Variants of an antibody Fv against a bacterial translation elongation factor-like protein

A loop aspartate, paired with an arginine and flanked by a leucine from the antibody, was the most distinctive residue of the site on this bacterial translation elongation factor-like protein. All structures and outcomes here were computed, with each variant ranked by the score of its predicted interface and none by experiment.

Target sequence: MGCVTHYFGGVEVAIVKLNKTVKVGDEACFRGHTTDFCQTIDSMQFDHQPIVSAQKGKEVGIKVKEKVREGDGVFAKA

Starting Fv: VH: QVQLVQSGAEVKKPGASVKVSCKAFGYNFLLQAIHWVRQAPGQGLEWVGWIIPGVDKTRYAQKFQGRVTMTRDTSISTAYMELSRLRSDDTAVYYCARIMLLFLRILDSWGQGTMVTVSS VL: DIQMTQSPSSVSASVGDRVTIACQASQYISNNLNWYQQRPGKAPQLLIYKASTLQSGVPSRFSGSGSGTDFTLTINSLQPEDFATYYCQQDYSSSLTFGGGTKLEIK

Co-folded model of the target and the binder:
């Protein structure tokens, strides 16, 4: 699905660069050295606006339920 | 100004189906999920599932898998929940509710409820 | 599914009393806990989200606290309109679950 490029802890938003189309409602798993959790994507933002779908190559804000770190992988749940 | 207006009460026999509508006013229908929650007489709240109208994506509670279908008509800002093979224990008030924008499953606006009675 | 246990199931109290309602999750849910008020014959209304944040228009006599698995709703100085049923709800997992409710009745 993509890779975490930034994390804003005050608002609990991960910036994810997408490598495929992603929609609100998809399941995403965040994995890295200190990160291992899955969640539904309940919201996405692009350019400070709420969106429901984003294409490959976009950097989007995703609200996350746990802290993530720059470089963490984002995977589709089969 | 946000308002969810549901269809009227229904009386059904066991084995039938019911389709409840939920018309949204005062916000962008495409951006916020609609959840369905039911409440049997004198009992608590039970989550049925959600639909995200903008991408037509659904998720159902395991208990309702195979019996519930959630749809929407974006041209009239209306969500639907259809429950099939009704049983007497499906008698309940069925609520639609909208999520708070940009938050996980926080239900900040509720419809008035639709009573569905299943009796022989 | 994450089970949500509320206690007590009912409580009788007088106008002006302080009431505390407990909610316990079967597993860790961070602060992903919401409280709803349901007056008789009405739809539920959001009261508190993220464990402790009051929804707009909710009186300051309502407060929420807790994180992890143990949460409380406190109502200071009960008013006549506060006699209702209160539900907690977790939004940590992809499936929502509600507590069984706490009915607050006038004594």

Numbering is sequential along each chain and follows no antibody scheme. In the starting model, VH CDR-H3 lay against target Asp42, Gln45 and Pro50, while CDR-H2 covered the target from Lys23 to Glu27. VL reached target Glu12, Lys65 and Glu66. Each mutant was compared with the template, meaning the best design up to that point.

1. VH Gly54→Lys with VH Leu102→Gln ranked lower than the starting Fv. The CDR-H2 glycine had grazed target Val52, and the CDR-H3 leucine had rested against target Gln45 and Pro50. The mutant could not be placed reliably, so added bulk at one site and lost hydrophobicity at the other were only possible explanations.

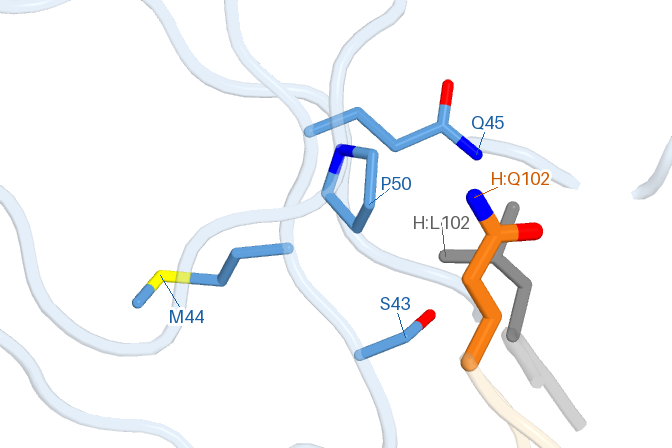
VH Leu102→Gln, with the old side chain gray, the new one orange, and target Ser43, Met44, Gln45 and Pro50 blue. Here and below, any dashes link polar atoms that lie close in one sampled model; a bond that most other predictions lack is treated as absent in the text.

2. VH Ile52→Tyr with VH Gly54→Phe was inferior by the score. The isoleucine had made a nonpolar contact with target Val24, and the glycine lay by target Val52. Two aromatic rings may have crowded this face of CDR-H2, although no trustworthy model emerged to show it.

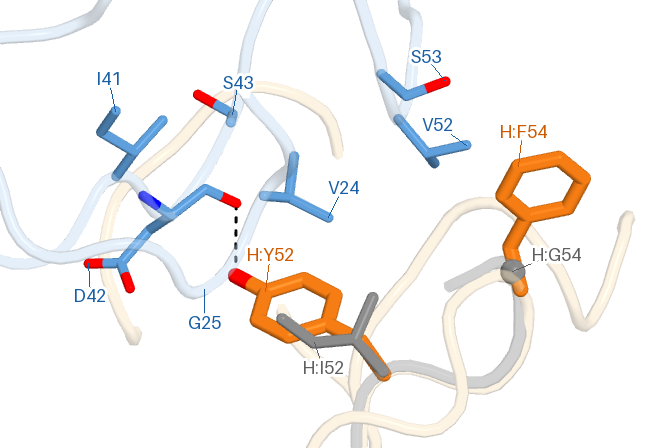
VH Ile52→Tyr and Gly54→Phe near target Val24, Gly25 and Val52.

3. VH Leu104→Ala with VL Tyr92→Phe ranked far lower. The leucine had leaned on target Asp42. The tyrosine, in CDR-L3, had lain along target Lys65, with a backbone hydrogen bond to that residue and another hydrogen bond to target Glu66. Losing the hydroxyl or trimming the leucine could have been responsible, but the mutant's placement was uncertain.

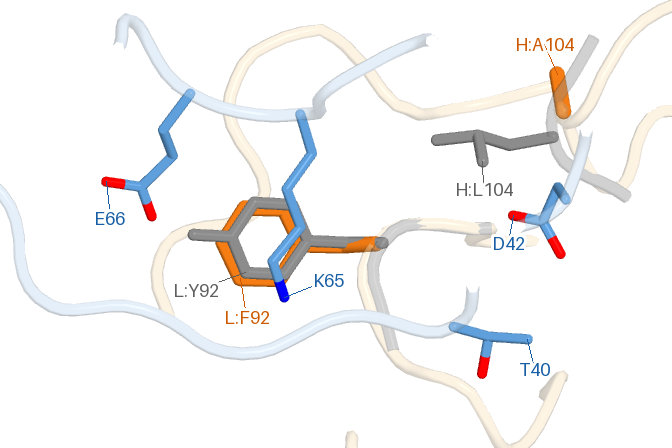
VL Tyr92→Phe and VH Leu104→Ala laid onto the template's pose, with target Asp42, Lys65 and Glu66.

4. VL Tyr92→Gln alone was expected to reduce affinity. Glutamine can form hydrogen bonds, but it lacks the flat ring that had lain against target Lys65 and has less reach toward Glu66. With no dependable geometry for the mutant, the inference was simply that polarity could not substitute for tyrosine.

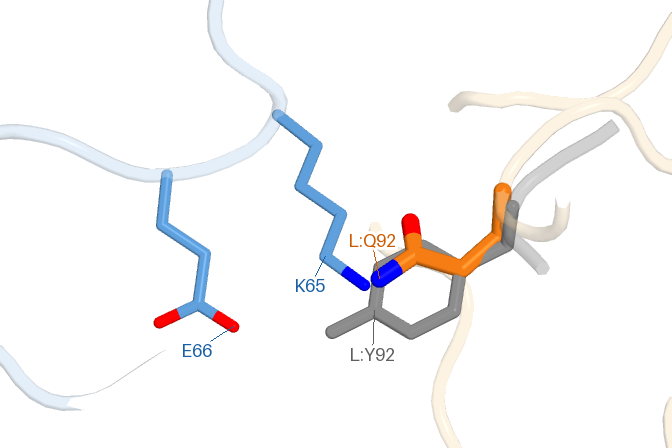
VL Tyr92→Gln beside target Lys65 and Glu66.

5. With VH Leu102→Val and VH Leu104→Ile, the modelled interface deteriorated sharply. The leucines had covered target Gln45, Pro50 and Asp42, and the new contacts could not be assigned. Both replacements stayed hydrophobic but branched closer to the backbone, suggesting that reach or shape mattered at one or both positions.

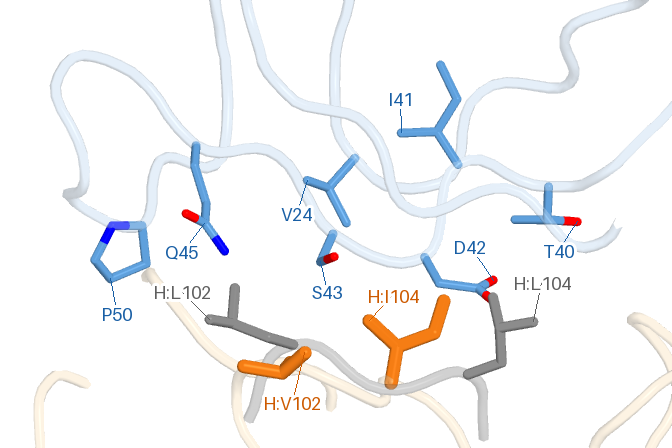
VH Leu102→Val and Leu104→Ile near target Asp42, Gln45 and Pro50.

6. VH Leu104→Ser with VL Asn32→Lys ranked higher and became the template. In CDR-L1, the asparagine had only brushed target Lys65, whereas the lysine lay against it and formed a salt bridge with target Glu12. VL Lys50 lost its own bridge to that glutamate, and VL Ser94 gained a hydrogen bond to target Thr40. The new VH serine made only marginal contact with target Asp42 and Lys63. The contacts pointed toward the lysine, but the pair did not separate the two effects.

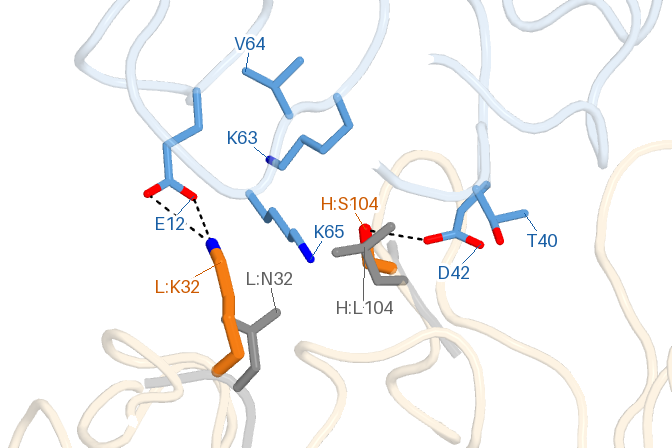
VH Leu104→Ser and VL Asn32→Lys with target Glu12, Asp42, Lys63 and Lys65.

7. VH Leu30→Asp with VL Tyr92→Glu ranked far worse than the new template. The CDR-H1 leucine had scarcely reached target Val52, while the tyrosine had engaged target Lys65 and Glu66. A carboxylate beside that glutamate might have been repelled, though the model was too uncertain to show this and the aspartate could also have contributed.

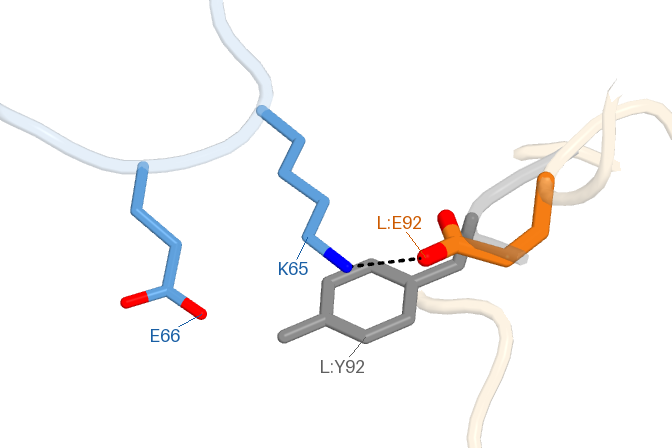
VL Tyr92→Glu next to target Lys65 and Glu66.

8. VH Leu101→Asp was expected to reduce affinity greatly. This CDR-H3 leucine had sat against target Pro50, whose nonpolar ring offers nothing to compensate a buried charge. No convincing complex was obtained, consistent with a need for hydrophobic cover there.

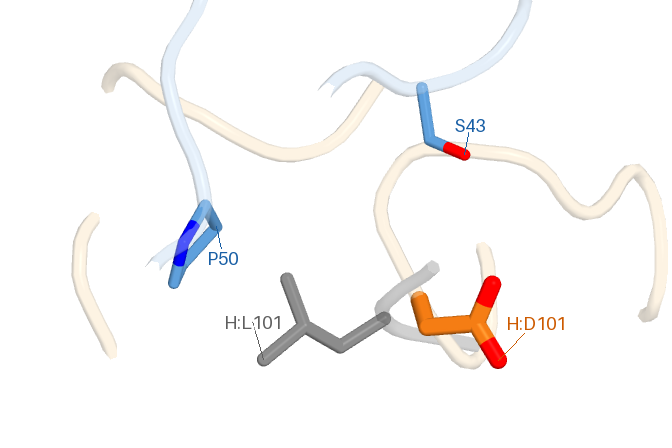
VH Leu101→Asp superimposed on the template's pose, with target Ser43 and Pro50.

9. VH Ile52→Val was superior by the score and was carried forward. The valine kept the contact with target Val24, and VH Trp50 now settled against target Gly25. Removing one methyl group probably let CDR-H2 fit more closely, which would also agree with the poorer showing of the aromatic pair in mutant 2.

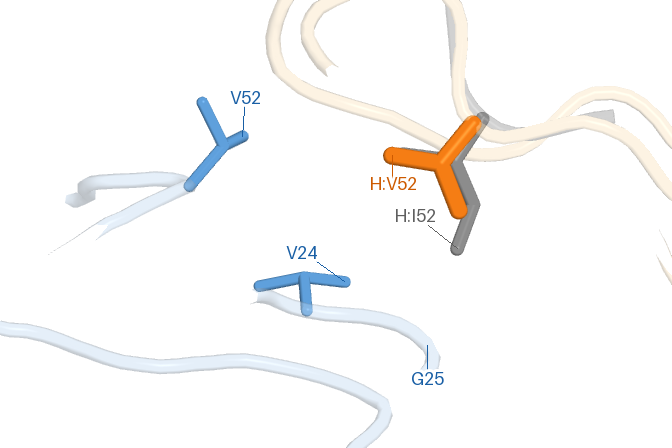
VH Ile52→Val among target Val24, Gly25 and Val52.

10. VL Tyr92→His ranked much lower. In the template, the tyrosine lay against both target Lys65 and Glu66 and was hydrogen bonded to each. The smaller histidine ring may have been unable to span the two, but its position remained unresolved.

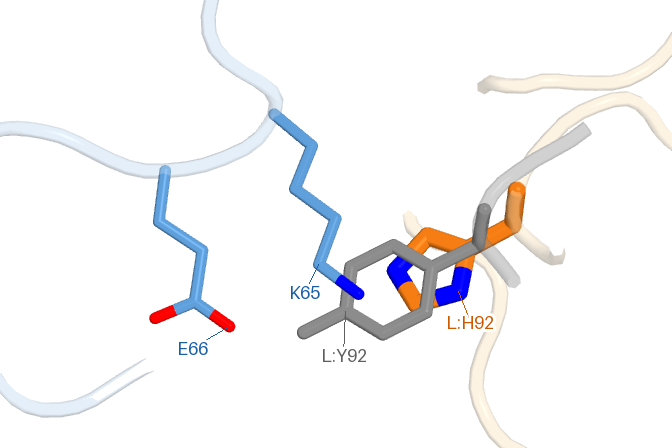
VL Tyr92→His alongside target Lys65 and Glu66.

11. VH Leu31→Ile with VL Tyr92→Met was markedly inferior by the score. The CDR-H1 leucine had helped cover target Pro50, and isoleucine changed the shape offered to that ring. Methionine brought neither a ring nor a hydroxyl to target Lys65 and Glu66. Either replacement could have hurt, and the prediction gave no secure contacts.

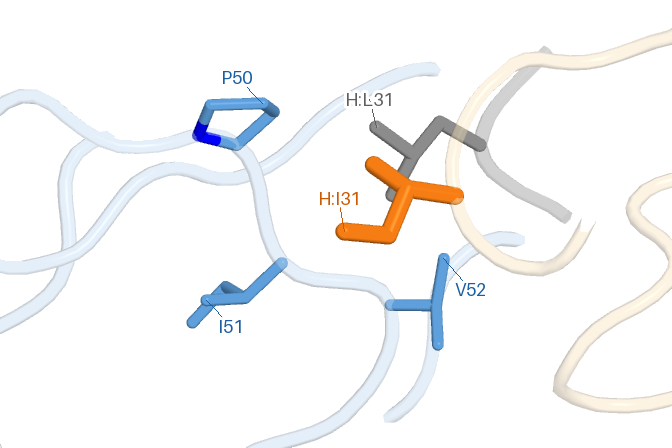
VH Leu31→Ile near target Pro50, Ile51 and Val52.

12. VH Gly54→Val made the modelled interface deteriorate severely. The glycine's faint contact with target Val52 did not explain so large an effect, and the mutant had no reliable placement. Since the mutants carrying lysine or phenylalanine here had also fallen, the loop may have needed glycine's small size or backbone freedom.

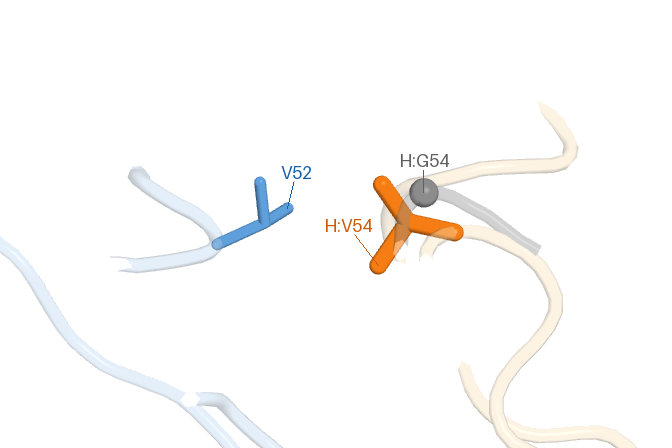
VH Gly54→Val beside target Val52.

13. VH Leu30→Trp with VH Lys57→Asp ranked far lower. The CDR-H2 lysine had lain over target Gly25 and formed a salt bridge with target Asp26, so the replacement would have set two acids together. That was a plausible cause, but the complex was poorly defined, and the bulky tryptophan near target Val52 could not be excluded.

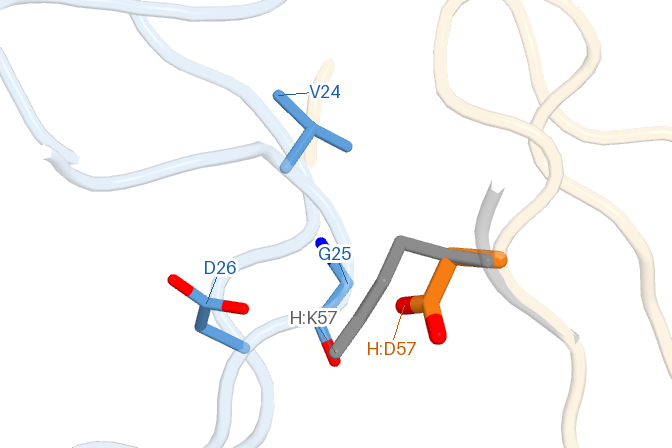
VH Lys57→Asp laid onto the template's pose, with target Val24, Gly25 and Asp26.

14. VH Ser104→Leu was expected to enhance affinity and entered the template. The serine had by then been touching and hydrogen bonding to target Asp42. The restored leucine lay instead against target Lys63 and Lys65, whose long aliphatic stems suit a hydrophobic partner, and VL Ser94 gained a hydrogen bond to target Glu27. This suggested that VL Lys32, more than the serine, had driven the gain in mutant 6.

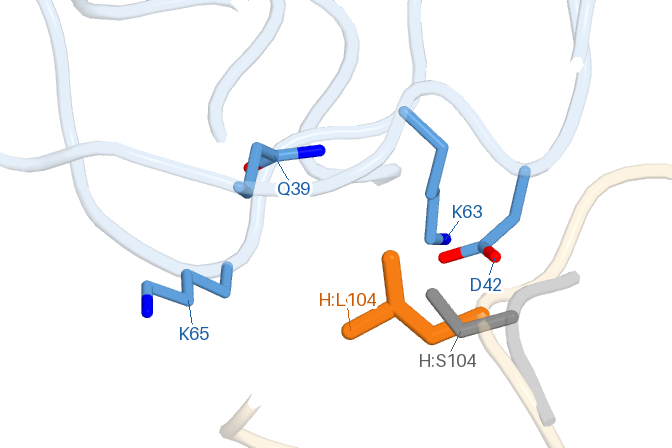
VH Ser104→Leu with target Gln39, Asp42, Lys63 and Lys65.

15. VH Arg105→Lys ranked worse. The lysine kept the salt bridge to target Asp42 but lost the arginine's close packing against it. Nearby, VH Leu104 moved from target Lys63 and Lys65 to Asp42, and VL Tyr92 lost its packing against target Glu66. New contacts from VH Leu102 to target Ser43 and from VH Phe103 to target Lys63 did not compensate. The broad guanidinium group apparently supplied shape as well as charge.

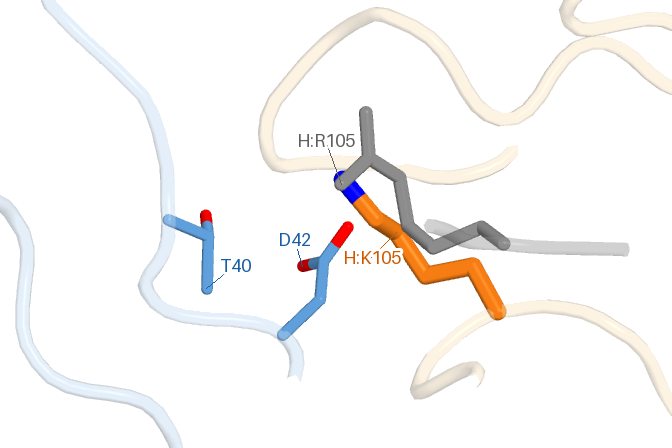
VH Arg105→Lys near target Thr40 and Asp42.

16. With VH Leu102→Phe and VH Phe103→Ala, the modelled interface improved greatly, and both replacements were kept. The leucine in this template had contacted only target Gln45, whereas the new ring spread across Gln45, Gln49 and Pro50. The old phenylalanine had merely skimmed target Asp42, Ser43 and Lys63, while the alanine made a backbone hydrogen bond to Ser43, a strand residue. VH Ile99 also reached target Asp42, although VL Lys50 came near the like charge of target Lys63. Shifting the bulk by one position probably seated the loop better, but neither replacement was tested alone.

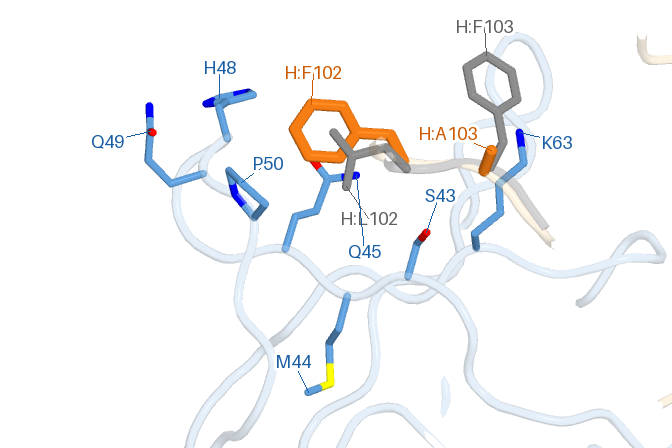
VH Leu102→Phe and Phe103→Ala with target Ser43, Gln45, Gln49, Pro50 and Lys63.

Mutant 16 was the best design overall, with a confidently predicted interface that ranked far above the start. It differed from the starting Fv by VH Ile52→Val, Leu102→Phe and Phe103→Ala, and by VL Asn32→Lys.

Final Fv: VH: QVQLVQSGAEVKKPGASVKVSCKAFGYNFLLQAIHWVRQAPGQGLEWVGWIVPGVDKTRYAQKFQGRVTMTRDTSISTAYMELSRLRSDDTAVYYCARIMLFALRILDSWGQGTMVTVSS VL: DIQMTQSPSSVSASVGDRVTIACQASQYISNKLNWYQQRPGKAPQLLIYKASTLQSGVPSRFSGSGSGTDFTLTINSLQPEDFATYYCQQDYSSSLTFGGGTKLEIK

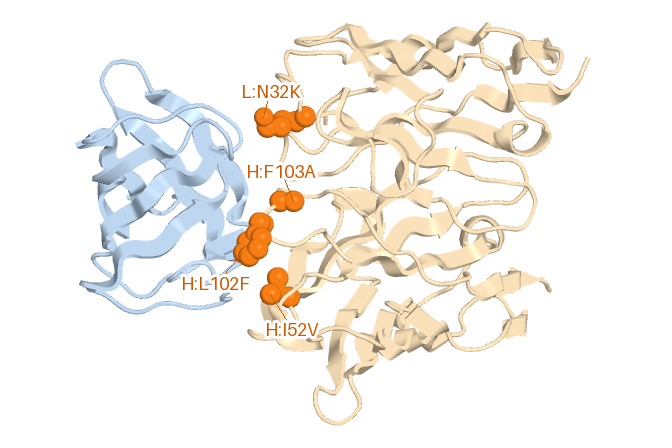
The whole final complex, with the target pale blue, the Fv pale orange and the side chains that differ from the start as orange spheres.

The predictions favored a binder that covered target Pro50 with hydrophobic side chains, here VH Leu31, Leu101 and Phe102. The aromatic ring came with a small neighbor, VH Ala103, whose backbone bonded to target Ser43. Target Asp42 was better served by arginine than lysine at VH 105, and leucine at VH 104 suited target Lys63 and Lys65. In CDR-H2, the preference was for compact residues, with valine at VH 52 against target Val24 and glycine at VH 54.

Around these contacts, the favored design met target Glu12, Asp26 and Glu27 with the positive charges of VL Lys32, VH Lys57 and VH Arg59, respectively, although the last was never varied. It also kept VL Tyr92 against target Lys65 and Glu66, and every mutant lacking that tyrosine ranked lower. The predictions argued most directly against replacing it, placing an acid by target Pro50 or enlarging VH Gly54. From paired replacements only, they also cautioned against acids facing the target's acids and against β-branched side chains at VH 102 and 104.